# Designing a minibinder against NADH dehydrogenase assembly factor 3

The target is NADH dehydrogenase [ubiquinone] 1 alpha subcomplex assembly factor 3, from Hexacorallia.

Target sequence: MAAVCARRLLFTNTRSLPLVYRRFSNIEKESPQTTVKFVTDNDEGGKEIPPYVTKYSTQGFRVKNVKVFGSVAIIPDNFFHWKVQRPEEISPESLSLFTLTDPPTEIVVVGTGEKIVRLSPKVYKYMKENRILLEVQDTKNAAATFNFMLEEGRLVGAALIPPLTIKD

Starting binder sequence: QNEEDVEFVPLEFGLMEFPIPTNEKVIDKVAESFFRSFFKKGSPKGRELREALFKAFKENGADEELLERLLNQ

Backbone model:
């Protein structure tokens, strides 16, 4: 059963109450990002789709057939909301989930938003100590790099912050 | 029941939020997927994550026998 409806995935920090998500017809950006659904439709396809980033905006990302508001962390089999909103918040702890995967993650592509931002030296050291290559780019390029590596079959992760603006 | 909208409860672990579905038709499959992704033996933090996932899925109605098998694999 595909969560046929997992077209919209919204996470909050409210842990004591379940959230009811309804069709996102006019939430933040009414049209562009909601057109696809799913695809899932496909539905009966039965075939698992890798978690490619197919769209991005100032408010989040579309991964496979699911919209994620805010920042996203992705591994080859799953994706999650990442509670990092600005590059300055990126820390060893914020990336520690990538050290827990099996098979081990080989490289993580970090998207720092509208422009590339260098991370704290502690983050580079942490990832090196865990034998994970770290590639830091602006989010637009990071999403493309992640998709390319995922298509090649690499054990790649992504940690992406939405850009503040979308330039043409 | 509208299957186009899937309800989730967030589980926080570190700076990640795991979407724990509350829909009984999907919750077991999502549990299998999460446990499969994070099955690193010999890692105390990995075990901590799997125990947190176990509690969250159990509280939201996933099959307990399945969860026991996933936790002990």
């Amino acid at each position: 059963m595909a969560a046929v409806c997992a077209r919209r995935l919204l996470f909050t920090n409210t842990r004591s109450l379940p959230l009811v998500y309804r069709r996102f017809s006019n939430i933040e950006k009414e049209s562009p990002q909601t057109t696809v659904k799913f695809v899932t439709d496909n539905d009966e396809g039965g075939k698992e789709i890798p978690p490619y980033v197919t769209k991005y905006s100032t408010q989040g990302f579309r991964v496979k057939n699911v919209k994620v508001f805010g920042s996203v962390a992705i591994i080859p089999d799953n994706f999650f909301h990442w509670k990092v909103q600005r590059p300055e918040e990126i820390s060893p702890e914020s990336l520690s989930l990538f050290t827990l995967t099996d098979p081990p993650t080989e490289i993580v592509v970090v998207g720092t938003g509208e422009k590339i931002v260098r991370l704290s030296p502690k983050v580079y050291k942490y990832m090196k100590e865990n034998r994970i290559l770290l590639e830091v780019q602006d989010t637009k390029n990071a999403a493309a790099t992640f998709n390319f590596m995922l298509e090649e079959g690499r054990l790649v992760g992504a940690a992406l912050i939405p850009p503040l603006t979308i330039k043409d | 029941q509208n299957e186009e909208d899937v309800e989730f409860v967030p589980l926080e672990f570190g700076l990640m939020e795991f979407p724990i579905p509350t829909n009984e038709k999907v919750i077991d499959k999502v549990a299998e997927s999460f446990f499969r992704s994070f099955f690193k033996k010999g890692s105390p933090k990995g075990r901590e994550l799997r125990e947190a996932l176990f509690k969250a899925f159990k509280e939201n109605g996933a099959d307990e026998e399945l969860l026991e098998r996933l936790l002990n694999q």

Every structure and outcome described here is a computed prediction, and nothing has been measured.

1. What happens with E3W in the binder's opening loop and P19L in its second strand? The variant is inferior by the score, so the starting design remains the incumbent. Binder Glu3 grazes target Met1 and Ala3, and binder Pro19 grazes target Phe80. Both replacements offer more hydrophobic surface, yet neither finds a lasting partner as the pose shifts. Either could be responsible.

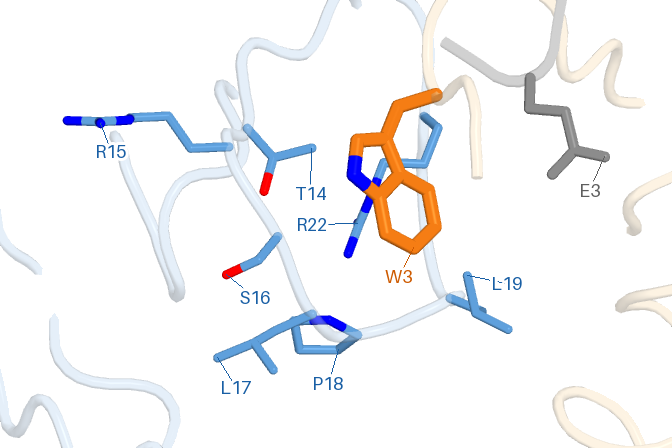
E3W near target Arg15, Leu17 and Arg22, with the old binder laid onto the new pose, the old side chain gray, the new one orange and target residues blue. The close-ups each come from a single predicted structure, whose polar contacts are dashed; the text follows the consensus of the predictions, so the two can differ.

2. How do the loop changes V6I and F38Y fare? By the score, they are inferior to the incumbent. Binder Phe38 nestles among target Ile75, Phe80, Leu97, Leu100 and Thr101. Tyrosine keeps Ile75 but leaves the others and hydrogen-bonds to target Asn78, suggesting that its hydroxyl suits this largely nonpolar patch poorly. V6I also removes faint contacts and may share the blame.

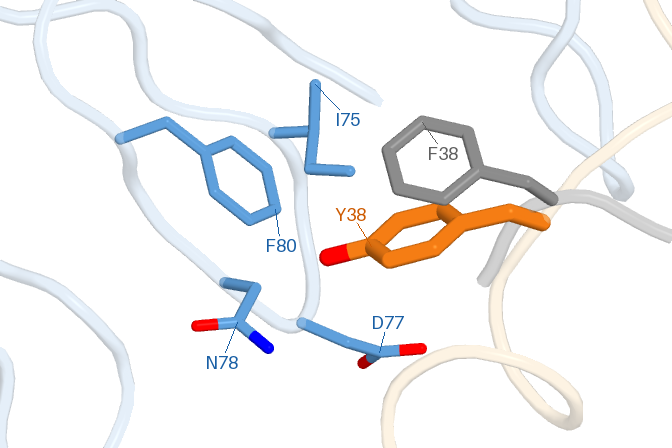
F38Y beside target Ile75, Asn78 and Phe80, with the old binder overlaid on the new pose.

3. What about E4V with F38N, also in loops? This pair is far inferior by the score. The small, polar asparagine gives up the ring's packing and makes a backbone hydrogen bond to target Asp102, while binder Ser37 loses its own. Lost hydrophobic burial is the likely cost, although E4V also ends a slight contact with target Arg23.

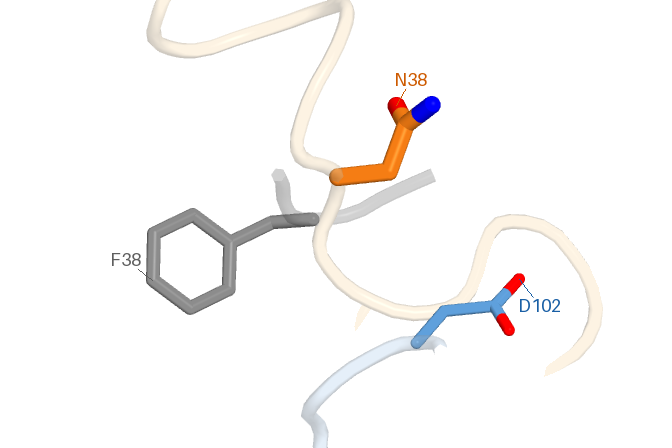
F38N beside target Asp102, with the old binder overlaid on the new pose.

4. Where does E4R lead when joined by S37T in the first helix? The result is inferior by the score. Threonine retains the backbone bond to target Asp102 and rests against target Ile75, but loses serine's hydrogen bond to target Asn78. Its extra methyl may steer the hydroxyl away. Binder Arg4 finds no stable partner, and its effect cannot be separated.

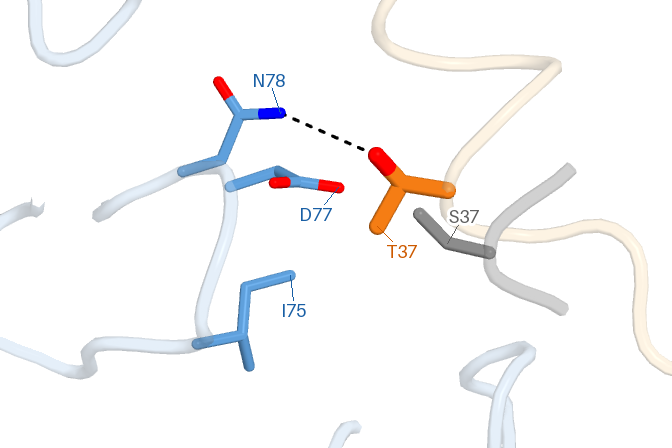
S37T with target Ile75, Asp77 and Asn78.

5. What does L49Y alone do in the second helix? It makes the design far inferior by the score. Binder Leu49 only brushes target Leu97 and Leu100, whereas tyrosine presses against Leu100. That added contact does not explain the decline, though the larger ring may push the binder into a poorer position.

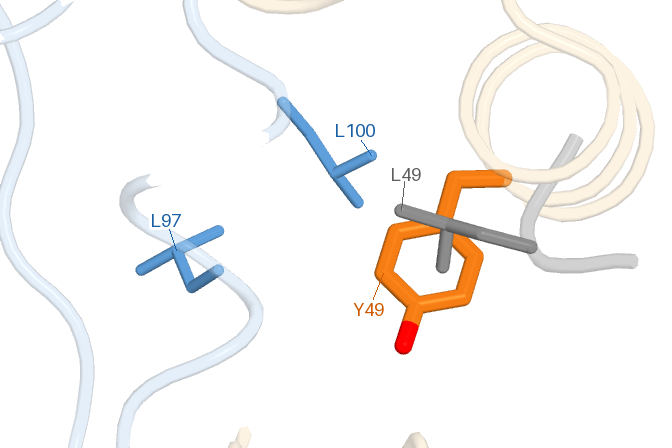
L49Y with target Leu97 and Leu100.

6. How does D5V in the opening loop combine with S33H in the first helix? The combination is inferior by the score. Binder Asp5 lies against target Tyr21 and Arg22 and hydrogen-bonds to the backbone of Arg23, all of which valine gives up. Binder Ser33 hydrogen-bonds to target Asn78, while the bulkier histidine merely skims that area. Either loss could matter.

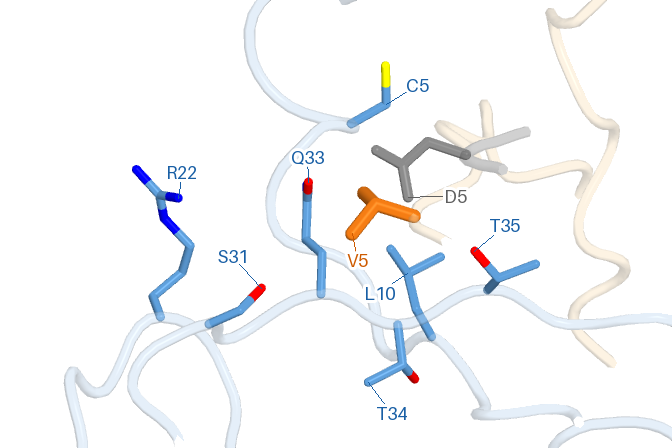
D5V near target Cys5, Leu10, Arg22 and Gln33.

7. What follows from E4S in the opening loop and M16F in the second strand? The variant is superior by the score and becomes the incumbent, carrying both changes forward. Phenylalanine keeps methionine's contacts with target Ala73, Trp82 and Leu97 and adds Ser94 and Leu95. A broad, rigid ring plausibly fills this site better. Binder Ser4 makes no lasting contact, although a contribution from it is not excluded.

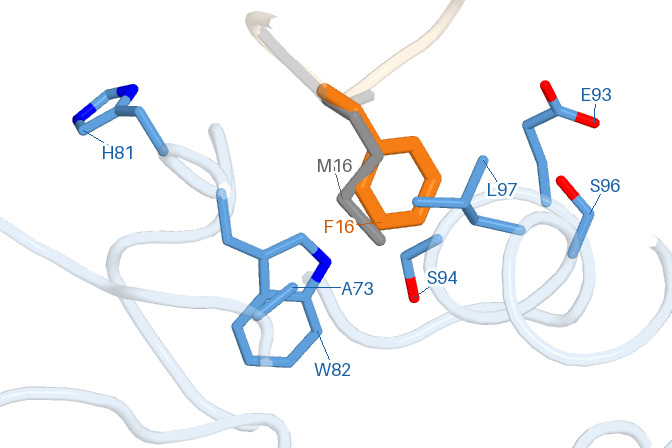
M16F among target Ala73, Trp82, Ser94 and Leu97.

8. What is the effect of L15G, in the loop before that strand? By the score it is inferior to the new incumbent. Glycine preserves the backbone hydrogen bond to target Lys83 but cannot reproduce leucine's packing against target Lys83, Glu93 and Ser94. It may also loosen the loop. A new salt bridge from binder Glu17 to target Lys83 does not make up the difference.

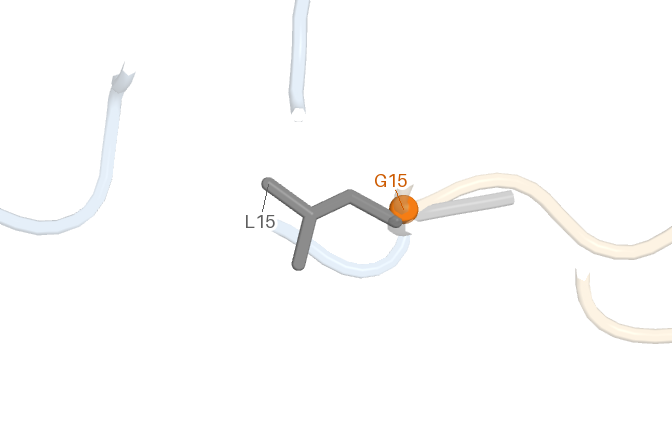
L15G with the old binder overlaid on the new pose and no target residue near enough to draw.

9. And G46V, in the second helix? This change is superior by the score and joins the incumbent. Glycine hardly reaches target Leu100, while valine sets a compact hydrophobic side chain against it. That contact probably explains the gain, which comes even as binder Lys40 leaves target Leu100 and binder Lys45 leaves target Ser96.

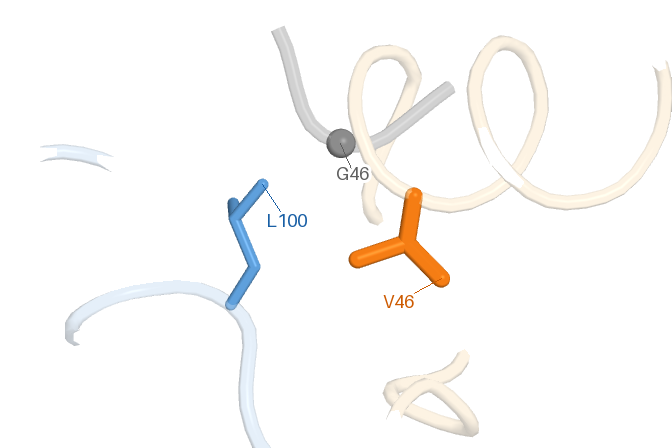
G46V beside target Leu100.

10. What if the neighbouring changes L15F and F16V arrive together? The score is about level, and the incumbent stays. Binder Val16 retains only target Leu97 from the ring's former contacts. Binder Phe15 keeps the backbone bond to target Lys83 and lies against target Val84, Glu93 and Ser94. Extra bulk at one position may offset its loss at the other, but neither change is tested alone.

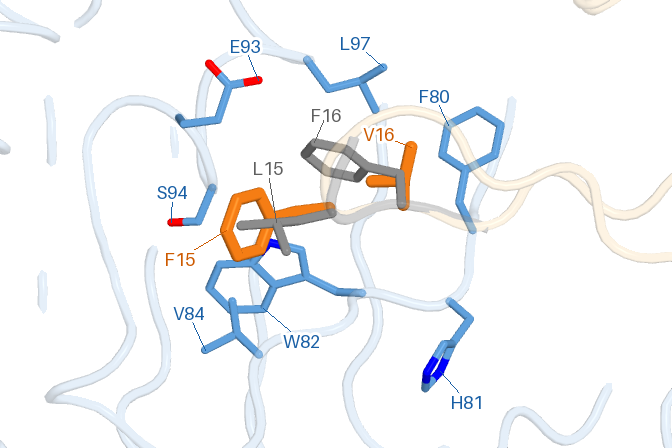
L15F and F16V with target Trp82, Val84, Glu93, Ser94 and Leu97.

11. How does the design respond to E3Y in the opening loop? It is essentially unchanged by the score, so the change is not kept. Binder Glu3 has no regular partner in the incumbent, and tyrosine reaches target Lys37. An extra contact from a presumably mobile end need not improve predicted binding.

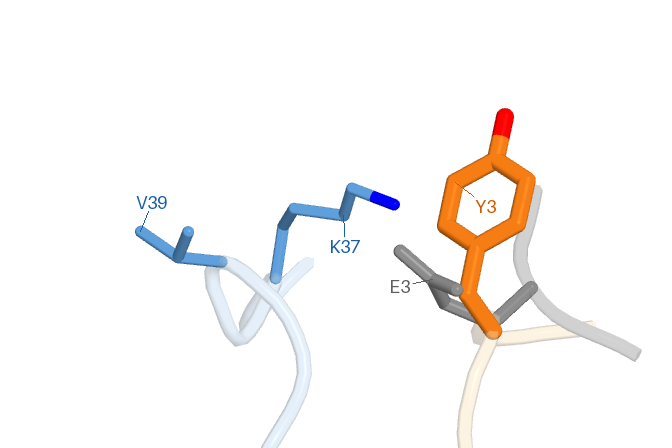
E3Y near target Lys37 and Val39.

12. What comes of F34I in the first helix? The variant proves inferior by the score. Binder Phe34 covers target Asn78 and Phe80, whereas isoleucine only grazes Asn78, and binder Phe16 also loses target Leu95. Both side chains are hydrophobic, so the ring's reach and flat shape seem to be what counts.

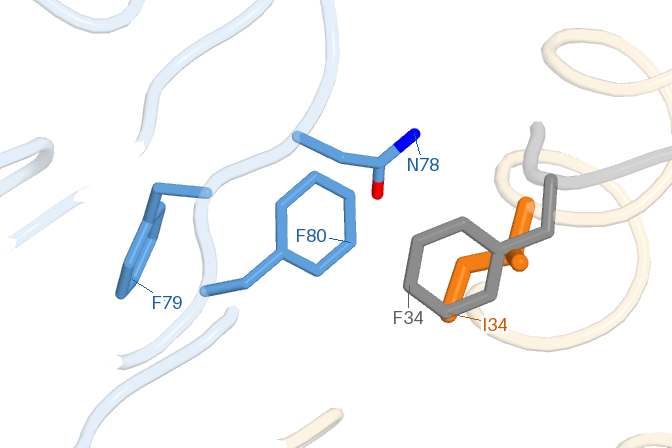
F34I with target Asn78, Phe79 and Phe80.

13. How does E12Y fare in the first strand? It is inferior to the incumbent by the score. Binder Glu12 forms a salt bridge with target Lys83, which the uncharged tyrosine scarcely meets. Binder Glu17 also stops packing against that lysine. A complementary negative charge appears more useful here than aromatic surface.

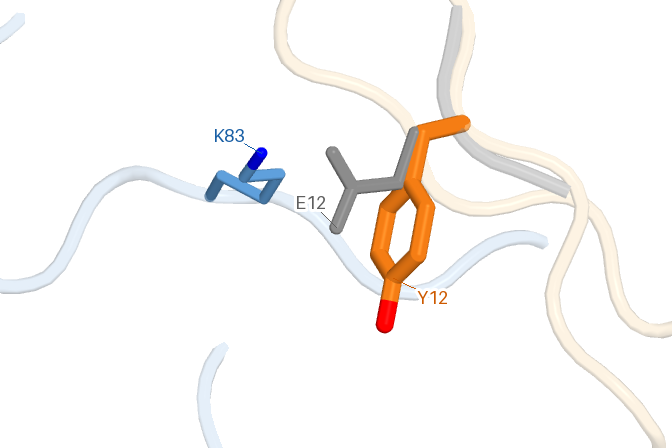
E12Y beside target Lys83.

14. What happens when G14R, in the loop between the strands, accompanies L49Y? By the score, the pair is far inferior. Binder Arg14 turns glycine's faint contact with target Glu93 into a salt bridge, and binder Tyr49 hydrogen-bonds to target Ser96 while meeting Leu97 and Leu100. However, binder Phe16, Phe18 and Phe38 lose target Leu95, Leu97 and Leu100, respectively. Given its earlier result alone, tyrosine is the likelier culprit, perhaps by unseating those rings.

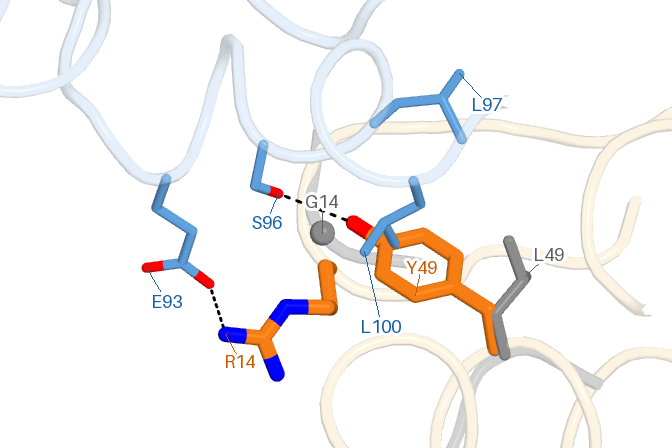
G14R and L49Y with target Glu93, Ser96, Leu97 and Leu100, the old binder overlaid on the new pose.

15. What about F8Y and E17L, one in each strand? The outcome is far inferior by the score. Neither ring at binder position 8 holds a contact here. Binder Leu17 keeps glutamate's backbone bond to target His81 and adds packing there, but the surroundings rearrange: binder Glu12 trades its salt bridge with target Lys83 for contacts with Ser96 and Leu97, and binder Phe18 loses target Leu97. That disruption may be the cost, and either change could cause it.

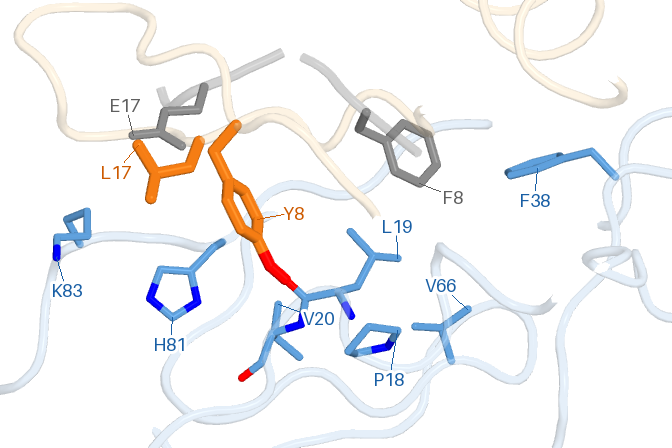
F8Y and E17L with target Val20, Val66, His81 and Lys83.

16. Where do F13I in the first strand and F38L in the loop after the first helix leave the design? They leave it far inferior by the score. Binder Leu38 only brushes target Leu97 and Leu100, abandoning most of the patch that phenylalanine covers. Being nonpolar may be insufficient without the ring's shape. F13I also removes a light touch on target Leu100, so the cause is not isolated.

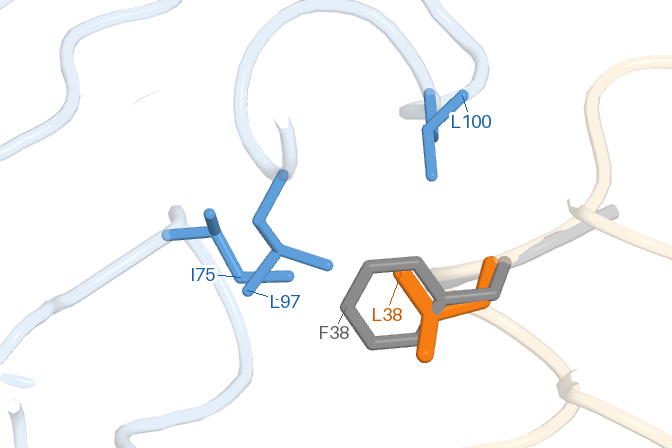
F38L near target Ile75, Leu97 and Leu100, with the old binder overlaid on the new pose.

17. What does F16I do by itself in the second strand? The score marks it as inferior. Isoleucine keeps target Leu97 and picks up Phe80, but loses target Ala73, Trp82, Ser94 and Leu95. A shorter, branched side chain seems to underfill the site, which supports the idea that L15F compensates for valine in the tenth variant.

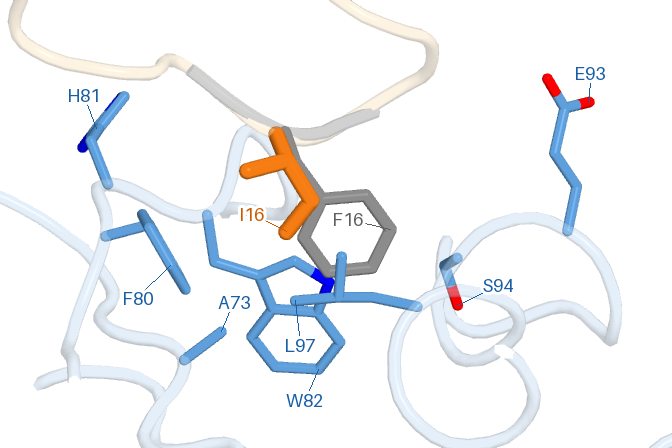
F16I among target Ala73, Phe80, Trp82, Ser94 and Leu97.

18. How do T22K and F39V fare in the loops flanking the first helix? The variant is superior by the score, and both changes enter the incumbent. Binder Val39 settles against target Asp102, which phenylalanine only grazes, while position 22 has no regular contact before or after. As the pose shifts, binder Phe8 meets target Val66, binder Pro19 meets target Phe79, and binder Glu17 adds a hydrogen bond to target His81. The smaller valine may allow closer seating, but neither change can take sole credit.

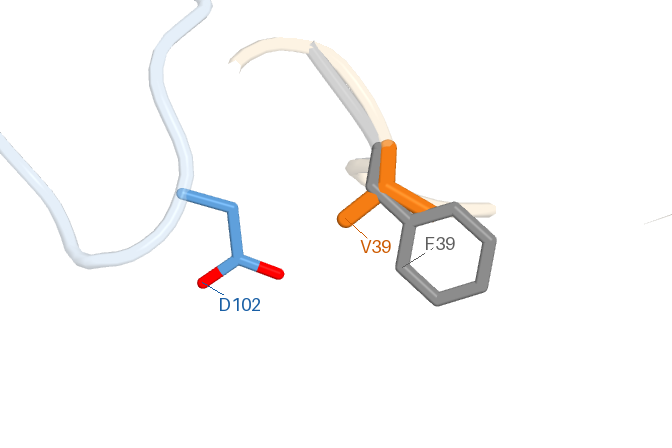
F39V beside target Asp102, with the old binder overlaid on the new pose.

The best design overall carries E4S, M16F, T22K, F39V and G46V. It is far superior to the start by the score, and its interface is predicted with confidence.

Final binder sequence: QNESDVEFVPLEFGLFEFPIPKNEKVIDKVAESFFRSFVKKGSPKVRELREALFKAFKENGADEELLERLLNQ

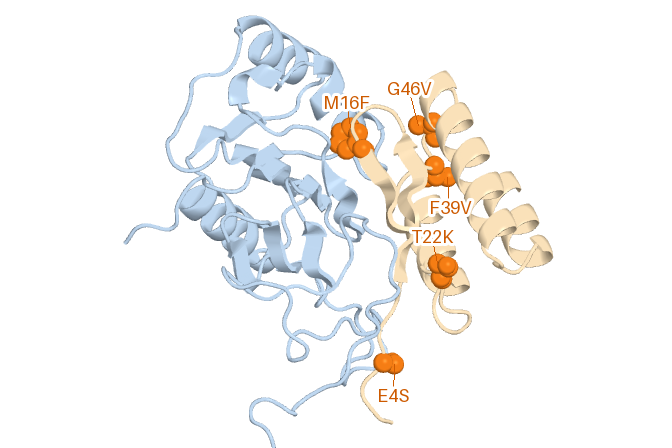
The whole final complex, with the target pale blue, the binder pale orange and side chains that differ from the start shown as orange spheres.

What, then, does this target want from a binder? The predictions favor phenylalanines across its largely hydrophobic face: binder Phe16 against target Ala73, Trp82 and Leu97, binder Phe34 against target Asn78 and Phe80, and binder Phe38 among target Ile75, Phe80, Leu97 and Leu100. Binder Phe18 shares that surface, though it is never varied. Around these rings, they favor a substantial nonpolar side chain at binder position 15, valine at 46 and, less certainly, valine at 39.

The favored polar contacts are backbone hydrogen bonds from binder positions 15 and 17 to target Lys83 and His81, a salt bridge from binder Glu12 to target Lys83, and hydrogen bonds from the binder's small Ser33 and Ser37 to target Asn78.

In the binder, the predictions argue against tyrosine at 12 or 49, glycine at 15 and isoleucine at 16 or 34. Replacing Phe38 also looks unfavorable, although that evidence comes only from paired changes. Added aromatic bulk in the opening loop shows no predicted benefit, and new contacts seem a poor trade when they displace the central rings.